The target is an SH3-like domain-containing protein from Rhodobacterales.

Target sequence: MKRRDFTRLAAGAAGAMVFAAPGWANDVPTSRGPVTGLPLPRYVSLKGHKGNVRRGPGFSNRIDWVFTRVGMPLRVTAEYGHWRRVEDQDGLGGWIFYTLISGVRTVVFTQPMTNWRDAPETDARLDAKSQEGVIARLFEARKDWIRVGAEGSEGWVRKTAVWGVDPDEVFS

Starting minibinder: MSKEEEKKIAKDAEDMVKSLDKLFSSPKKPPKEDYEQALDILEGFINELEDEDNRKYFREEYEKHKKKVEEKF

Modelled complex:
Amino acid sequence: MKRRDFTRLAAGAAGAMVFAAPGWANDVPTSRGPVTGLPLPRYVSLKGHKGNVRRGPGFSNRIDWVFTRVGMPLRVTAEYGHWRRVEDQDGLGGWIFYTLISGVRTVVFTQPMTNWRDAPETDARLDAKSQEGVIARLFEARKDWIRVGAEGSEGWVRKTAVWGVDPDEVFS
Amino acid sequence: MSKEEEKKIAKDAEDMVKSLDKLFSSPKKPPKEDYEQALDILEGFINELEDEDNRKYFREEYEKHKKKVEEKF
């Protein structure tokens, strides 16, 4: 079987913001971020090639690592001022400056090989395959299927094949 | 761009200038990378601003702080 990869989609969209205190963020039992009013947790994506991830919400906090994959999906779990607490598919994370992330939705494939179908059905025509680690734009979510795209290709994949979308999330 | 949107970006740019000032006054001796990231973000805000007075003011602050970083490192 020939290897098939989709290149990453770079994405850009702006969020809005306000503020909240740092000591509140980890224990807040709310469905909305205190700065943006957007849901917590929520999925976003890395905007550029360099996402410094810091130990705390401020430039004086140590950089623990750098996210480098343009468009990689991240999950926002807290907000403080201009800072967002994010985590990747492995639960690694920290605080990132808000302009380094975008509300554009992406997913990353978590199965060794995933079939892309022309309809949200198991027996639908197979149009493409993608390997683990491929990042794709997320366009639509149904109960068990999502519509995704990368580099001019589009198709339906099982929700269980990716990270970057909640099991119950539905939208078109 | 709306006046409200310009005002929000200008406020964020001002907050970046304050963050740079805080970095320079920090007793912990922040690494060059911290200053460079703050400068890059400030420049991004400058590029979004449309008001000429705002653009000029923040460009001057940017160049001043960039020079201080170059002299420090």
């Amino acid at each position: 079987m020939k290897r098939r990869d989709f290149t990453r989609l770079a994405a850009g969209a702006a969020g809005a913001m306000v503020f909240a205190a740092p000591g509140w963020a980890n224990d807040v039992p709310t469905s909305r971020g205190p700065v943006t009013g957007l849901p917590l947790p929520r999925y976003v994506s890395l905007k550029g090639h360099k996402g410094n991830v810091r130990r705390g919400p401020g430039f004086s906090n140590r950089i623990d690592w750098v996210f480098t994959r343009v468009g990689m999906p991240l999950r926002v779990t807290a907000e403080y001022g201009h800072w967002r607490r994010v985590e990747d598919q492995d639960g690694l994370g920290g605080w990132i400056f808000y302009t380094l992330i975008s509300g554009v939705r992406t997913v990353v494939f978590t199965q060794p090989m995933t079939n892309w179908r022309d309809a949200p059905e198991t027996d639908a025509r197979l149009d493409a395959k993608s390997q683990e680690g491929v990042i794709a734009r997320l366009f639509e979510a149904r109960k068990d299927w999502i519509r995704v795209g990368a580099e001019g290709s589009e198709g339906w994949v099982r929700k269980t094949a990716v990270w970057g979308v909640d099991p119950d999330e539905v939208f078109s | 761009m709306s006046k409200e949107e310009e005002k929000k970006i200008a406020k964020d740019a001002e907050d970046m200038v304050k963050s740079l000032d805080k970095l320079f006054s920090s007793p912990k001796k922040p690494p060059k990378e911290d200053y460079e990231q703050a400068l890059d973000i400030l420049e991004g805000f400058i590029n979004e601003l449309e008001d000429e007075d705002n653009r000029k003011y923040f460009r001057e602050e940017y160049e001043k702080h960039k020079k201080k970083v170059e002299e420090k490192f």

Every structure and binding outcome here is a computer prediction, not a measurement.

Does Glu33Thr + Gln37Tyr + Phe45Tyr help or hurt the starting binder?

Prediction: It hurts badly. All three sit on the binder's second helix, where Glu33 forms a salt bridge with target Lys50, Gln37 hydrogen-bonds to target Asn52 and Arg54, and Phe45 rests against target Phe97, Tyr98 and Thr99. The mutant cannot be placed reliably on the target, and no single substitution can take the blame.

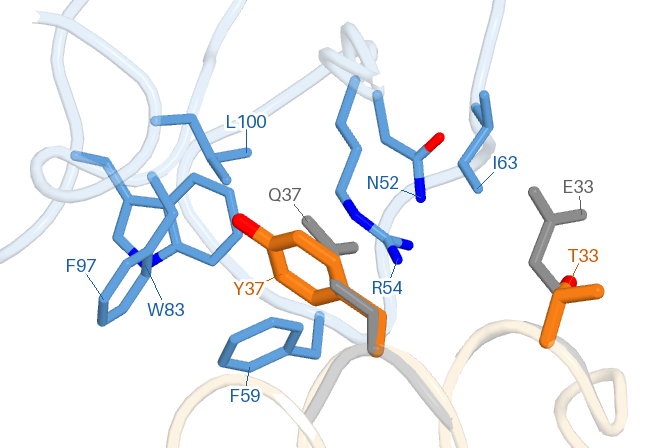
Gln37Tyr and Glu33Thr overlaid on the starting pose, with old side chains gray, new ones orange, and target residues, including Asn52, Arg54 and Ile63, blue. In every panel, a dashed line is a polar contact in that particular model; the text goes by what most predictions agree on, which may be fewer bonds.

Does Asp34Leu raise binding?

Prediction: It doesn't; it lowers it sharply. Binder Asp34, on the second helix, makes a salt bridge with target Arg54. Leucine is similar in size but uncharged, and losing that pairing probably explains why no convincing complex emerges.

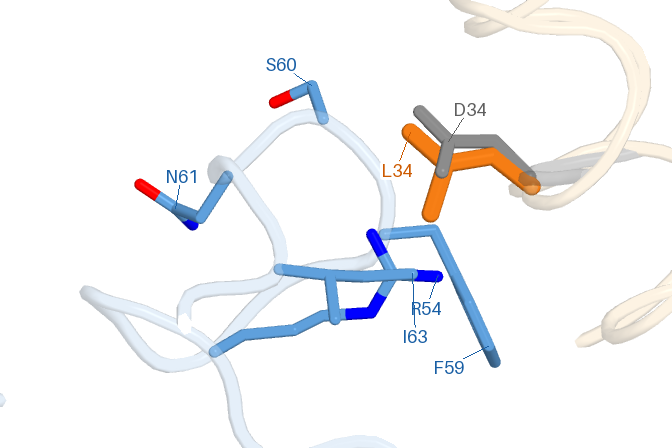
Asp34Leu overlaid on the starting pose, near target Arg54 and Phe59.

Put plainly, does Asp34Met help or harm binding?

Prediction: It harms it greatly. Methionine is more flexible than leucine, yet the binder again finds no clear position. Flexibility is apparently no replacement for a negative charge facing target Arg54.

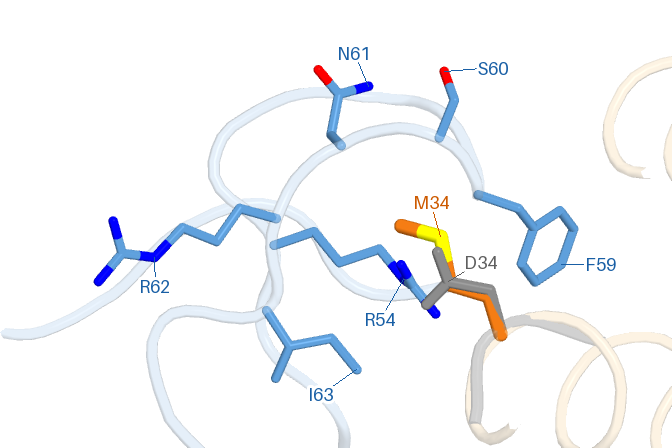
Asp34Met overlaid on the starting pose, near target Arg54, Phe59 and Ile63.

How does Gln37Val compare in affinity with the best design so far, still the starting one?

Prediction: It falls far short. Valine's side chain cannot make the hydrogen bonds that binder Gln37 offers target Asn52 and Arg54, and its branched shape suits a helix less well. Either could contribute to the loss of a well-defined complex.

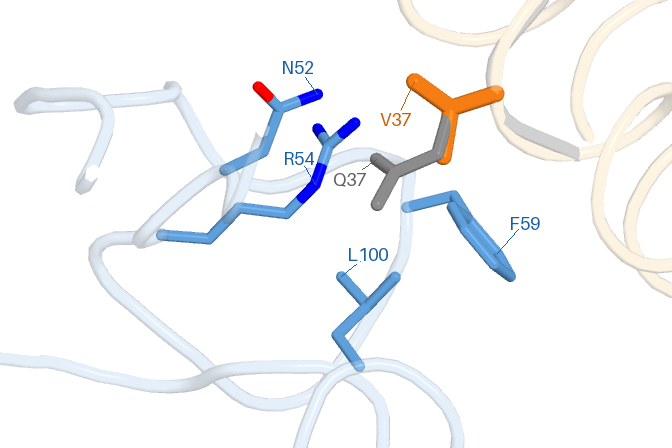
Gln37Val overlaid on the starting pose, near target Asn52, Arg54 and Phe59.

Does Asp15Phe + Asp34Phe + Ala38Gly help or hurt?

Prediction: It hurts a great deal. The binder gives up a hydrogen bond from first-helix Asp15 to target His82, the Asp34 salt bridge, and the faint contact of Ala38 with target Phe59. No dependable pose remains. That fits the other Asp34 mutants, though the three effects cannot be separated.

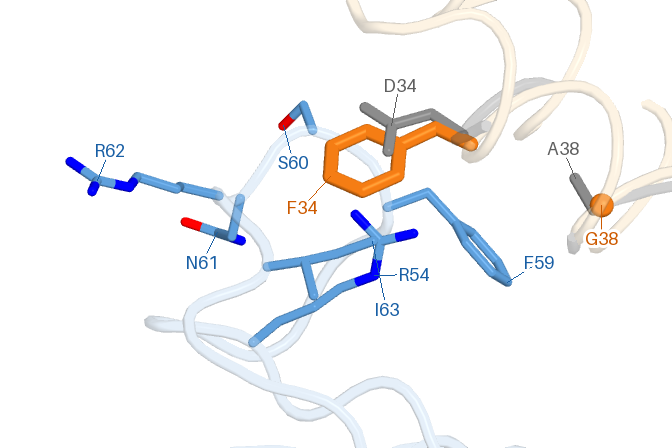
Asp34Phe and Ala38Gly overlaid on the starting pose, near target Arg54 and Phe59.

Does Gln37Asp strengthen binding?

Prediction: It does, by a wide margin. Like glutamine, aspartate hydrogen-bonds to target Asn52 and lies against Asn52 and Phe59, but the hydrogen bond to target Arg54 becomes a salt bridge. A second negative charge beside that arginine is the likely source of the gain. Elsewhere, binder Asp12 settles against target Tyr98, while binder Glu33 loses its bridge to target Lys50. This becomes the best design so far, and later mutants build on it.

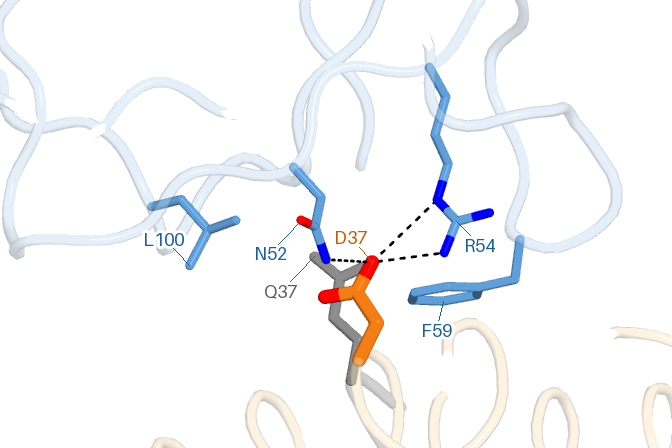
Gln37Asp with target Asn52, Arg54 and Phe59.

Is Asp12Ala helpful or harmful to binding?

Prediction: Very harmful. On the binder's first helix, Asp12 touches and hydrogen-bonds to both His82 and Tyr98 of the target. Alanine's methyl group cannot make those bonds, which may be why the binder's placement becomes uncertain.

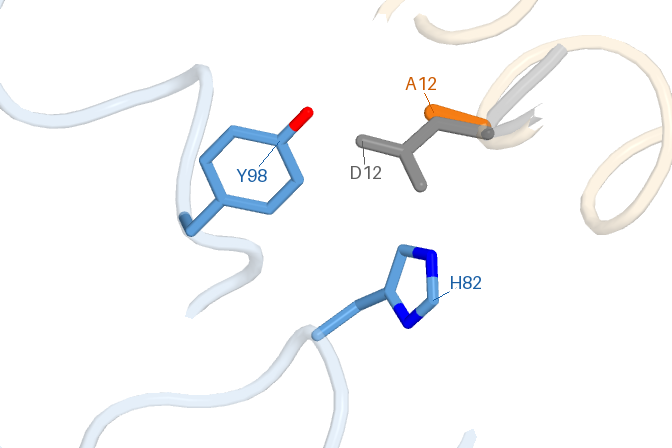
Asp12Ala overlaid on the earlier pose, near target His82 and Tyr98.

How does the affinity of Ser19Asp + Glu33Tyr + Phe45Leu compare with that of the best design so far?

Prediction: It falls short. Binder positions 19 and 33 keep their respective contacts with target Phe59 and Ile63. Leu45, however, reaches only target Thr99, losing Phe97 and Tyr98. A new salt bridge from binder Glu48 to target Lys47 does not appear to compensate.

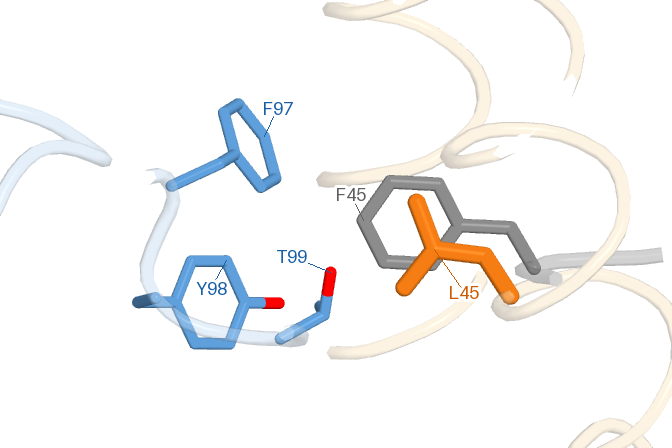
The mutant's Phe45Leu substitution with target Phe97, Tyr98 and Thr99.

Does Phe45Leu alone help or hurt?

Prediction: It hurts. The same aromatic contacts disappear and the same salt bridge forms, while binder Leu23 also loses touch with target Phe59. This substitution is therefore costly by itself, probably because leucine cannot cover the target's two rings as phenylalanine does.

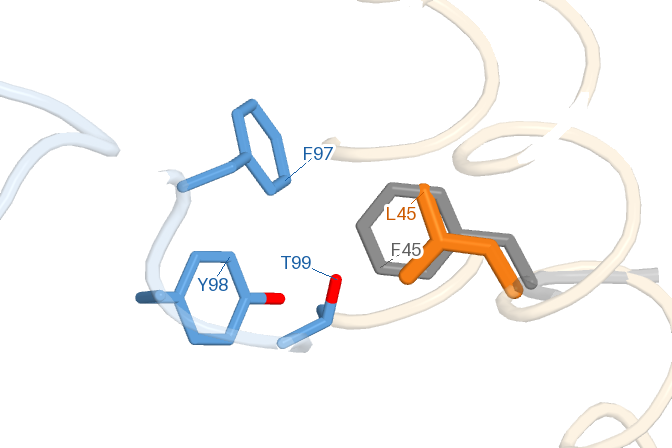
Phe45Leu with target Phe97, Tyr98 and Thr99.

Does Asp12Phe + Leu23Phe + Lys28Ser raise binding?

Prediction: No, it lowers it steeply. Bulky rings replace binder Asp12, which bonds to target His82 and Tyr98, and binder Leu23, which leans on target Phe59. Lys28, in a binder loop, only grazes target Ser60. With no trustworthy pose to inspect, losing Asp12 is a plausible cause, given the alanine result, but the others may contribute.

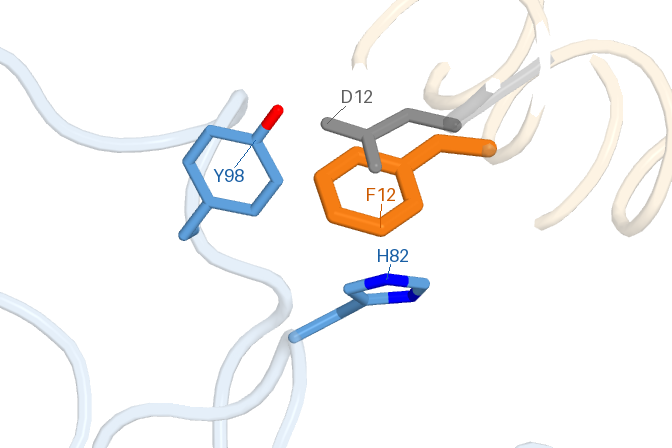
Asp12Phe with target His82 and Tyr98.

In plain terms, does Phe45Val help or harm binding?

Prediction: It harms it severely. Valine keeps target Thr99 but loses Phe97 and Tyr98. Binder Ile41 gains contact with target Leu100, and binder Glu48 again pairs with target Lys47. The order of phenylalanine, then leucine, then valine suggests that reach and surface area matter here.

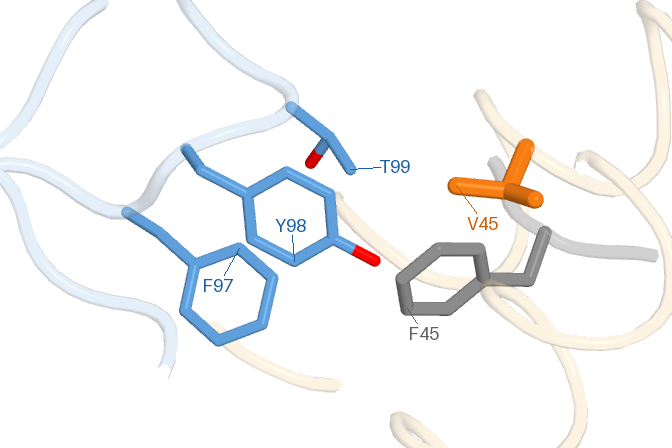
Phe45Val with target Phe97, Tyr98 and Thr99.

Where does Ala38Leu + Ile41Leu + Phe45Tyr stand in affinity against the best design so far?

Prediction: Far below it. Along the binder's second helix, Ala38 meets target Phe59, Ile41 meets target Phe59 and Phe97, and Phe45 covers target Phe97 through Thr99. Enlarging and reshaping this surface may spoil a close fit, but the mutant has no reliable pose to show which change matters.

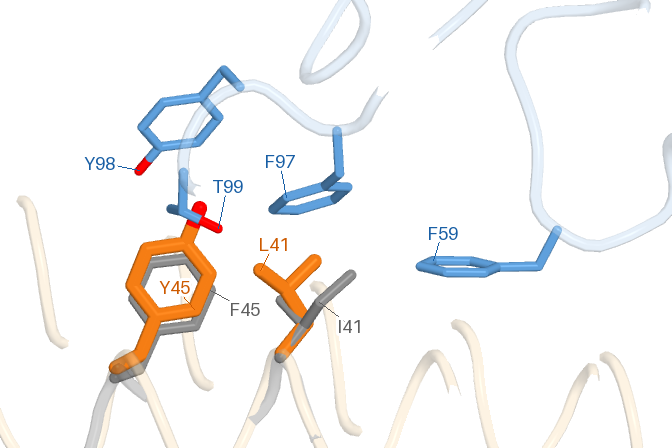
Ile41Leu and Phe45Tyr overlaid on the earlier pose, near target Phe59, Phe97 and Tyr98.

Does Asp37Ile help or hurt?

Prediction: It hurts badly. Isoleucine can supply neither the salt bridge to target Arg54 nor the hydrogen bond to target Asn52, and the complex becomes ill-defined. As with valine earlier, a branched hydrocarbon seems a poor match for this polar spot.

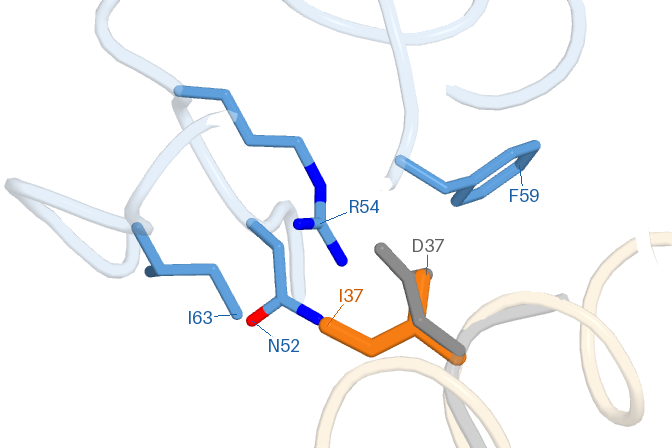
Asp37Ile overlaid on the earlier pose, near target Asn52, Arg54 and Phe59.

Does Asp15Leu increase binding?

Prediction: It doesn't; binding drops a long way. Binder Asp15 lies against target His82, without a hydrogen bond in this design, and the leucine mutant has no settled position. A polar neighbor may suit the histidine, but that modest contact doesn't explain so large a loss.

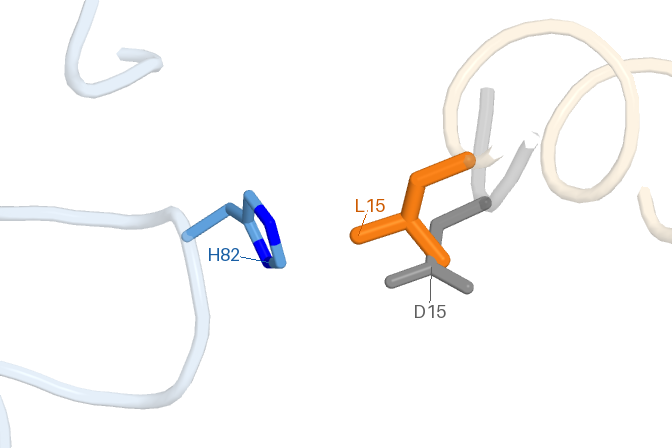
Asp15Leu with target His82.

Does Ala10Leu + Met16Val + Tyr35His help or harm binding?

Prediction: It helps. On the binder's first helix, Met16 touches target Phe59 and Phe97, whereas Val16 touches only Phe97. Binder Leu23 picks up a contact with target Ser60. Binder positions 10 and 35 have no consistent contact with the target before or after. The contacts offer no clear explanation, and the credit belongs to the three substitutions together. All carry forward in the new best design so far.

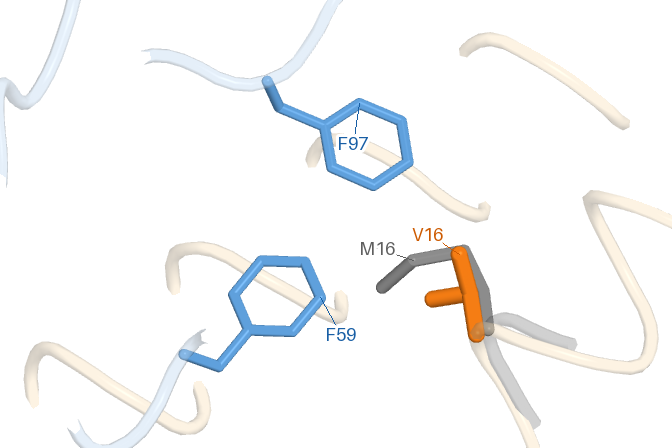
Met16Val with target Phe59 and Phe97.

How does Glu33Tyr compare in affinity with the best design so far?

Prediction: It falls far behind. Binder Glu33 now only brushes target Arg54, yet tyrosine leaves the binder without a credible pose. An earlier mutant containing Tyr33 does stay docked, so the effect may depend on the surrounding sequence. The contacts alone don't account for it.

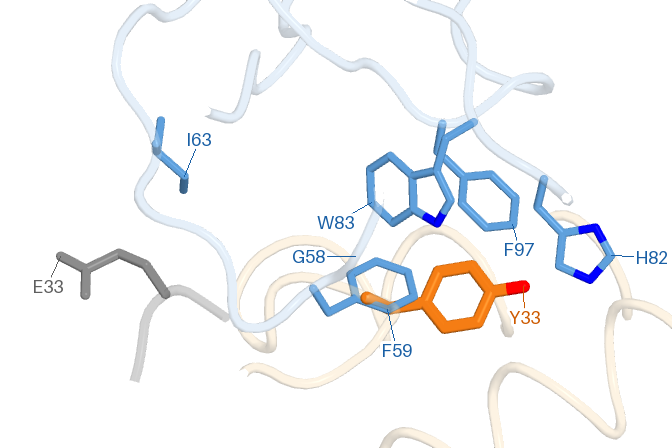
Glu33Tyr overlaid on the earlier pose, with target residues including Phe59 and Ile63.

The best design overall carries Ala10Leu + Met16Val + Tyr35His + Gln37Asp. It is predicted to bind far better than the starting design, with a confidently modelled interface.

Final sequence: MSKEEEKKILKDAEDVVKSLDKLFSSPKKPPKEDHEDALDILEGFINELEDEDNRKYFREEYEKHKKKVEEKF

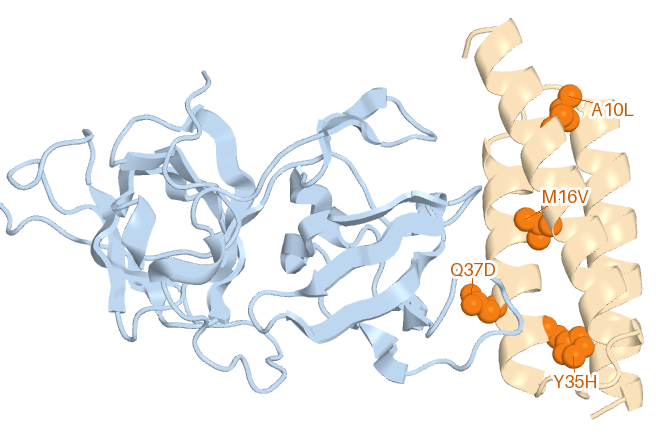
The whole final complex, with the target pale blue, the binder pale orange, and side chains that differ from the start as orange spheres.

So what does this target want from a binder? The predictions favor aspartates at binder positions 34 and 37, both paired with target Arg54, with Asp37 also hydrogen-bonding to target Asn52. They favor phenylalanine at binder position 45, spanning target Phe97, Tyr98 and Thr99. On the first helix, they favor keeping Asp12 beside target His82 and Tyr98, and Asp15 beside that same histidine. Binder Val16, Ser19, Leu23, Ala38 and Ile41 complete the surface, presenting small or aliphatic side chains to the patch formed by target Phe59 and Phe97.

The predictions argue against hydrophobic replacements for any of those four aspartates, smaller aliphatic side chains at binder position 45, and tyrosine at binder position 33 in the final sequence. Changes at binder positions 23, 38 and 41 appear only in combinations that fare poorly, so their individual tolerance remains unknown.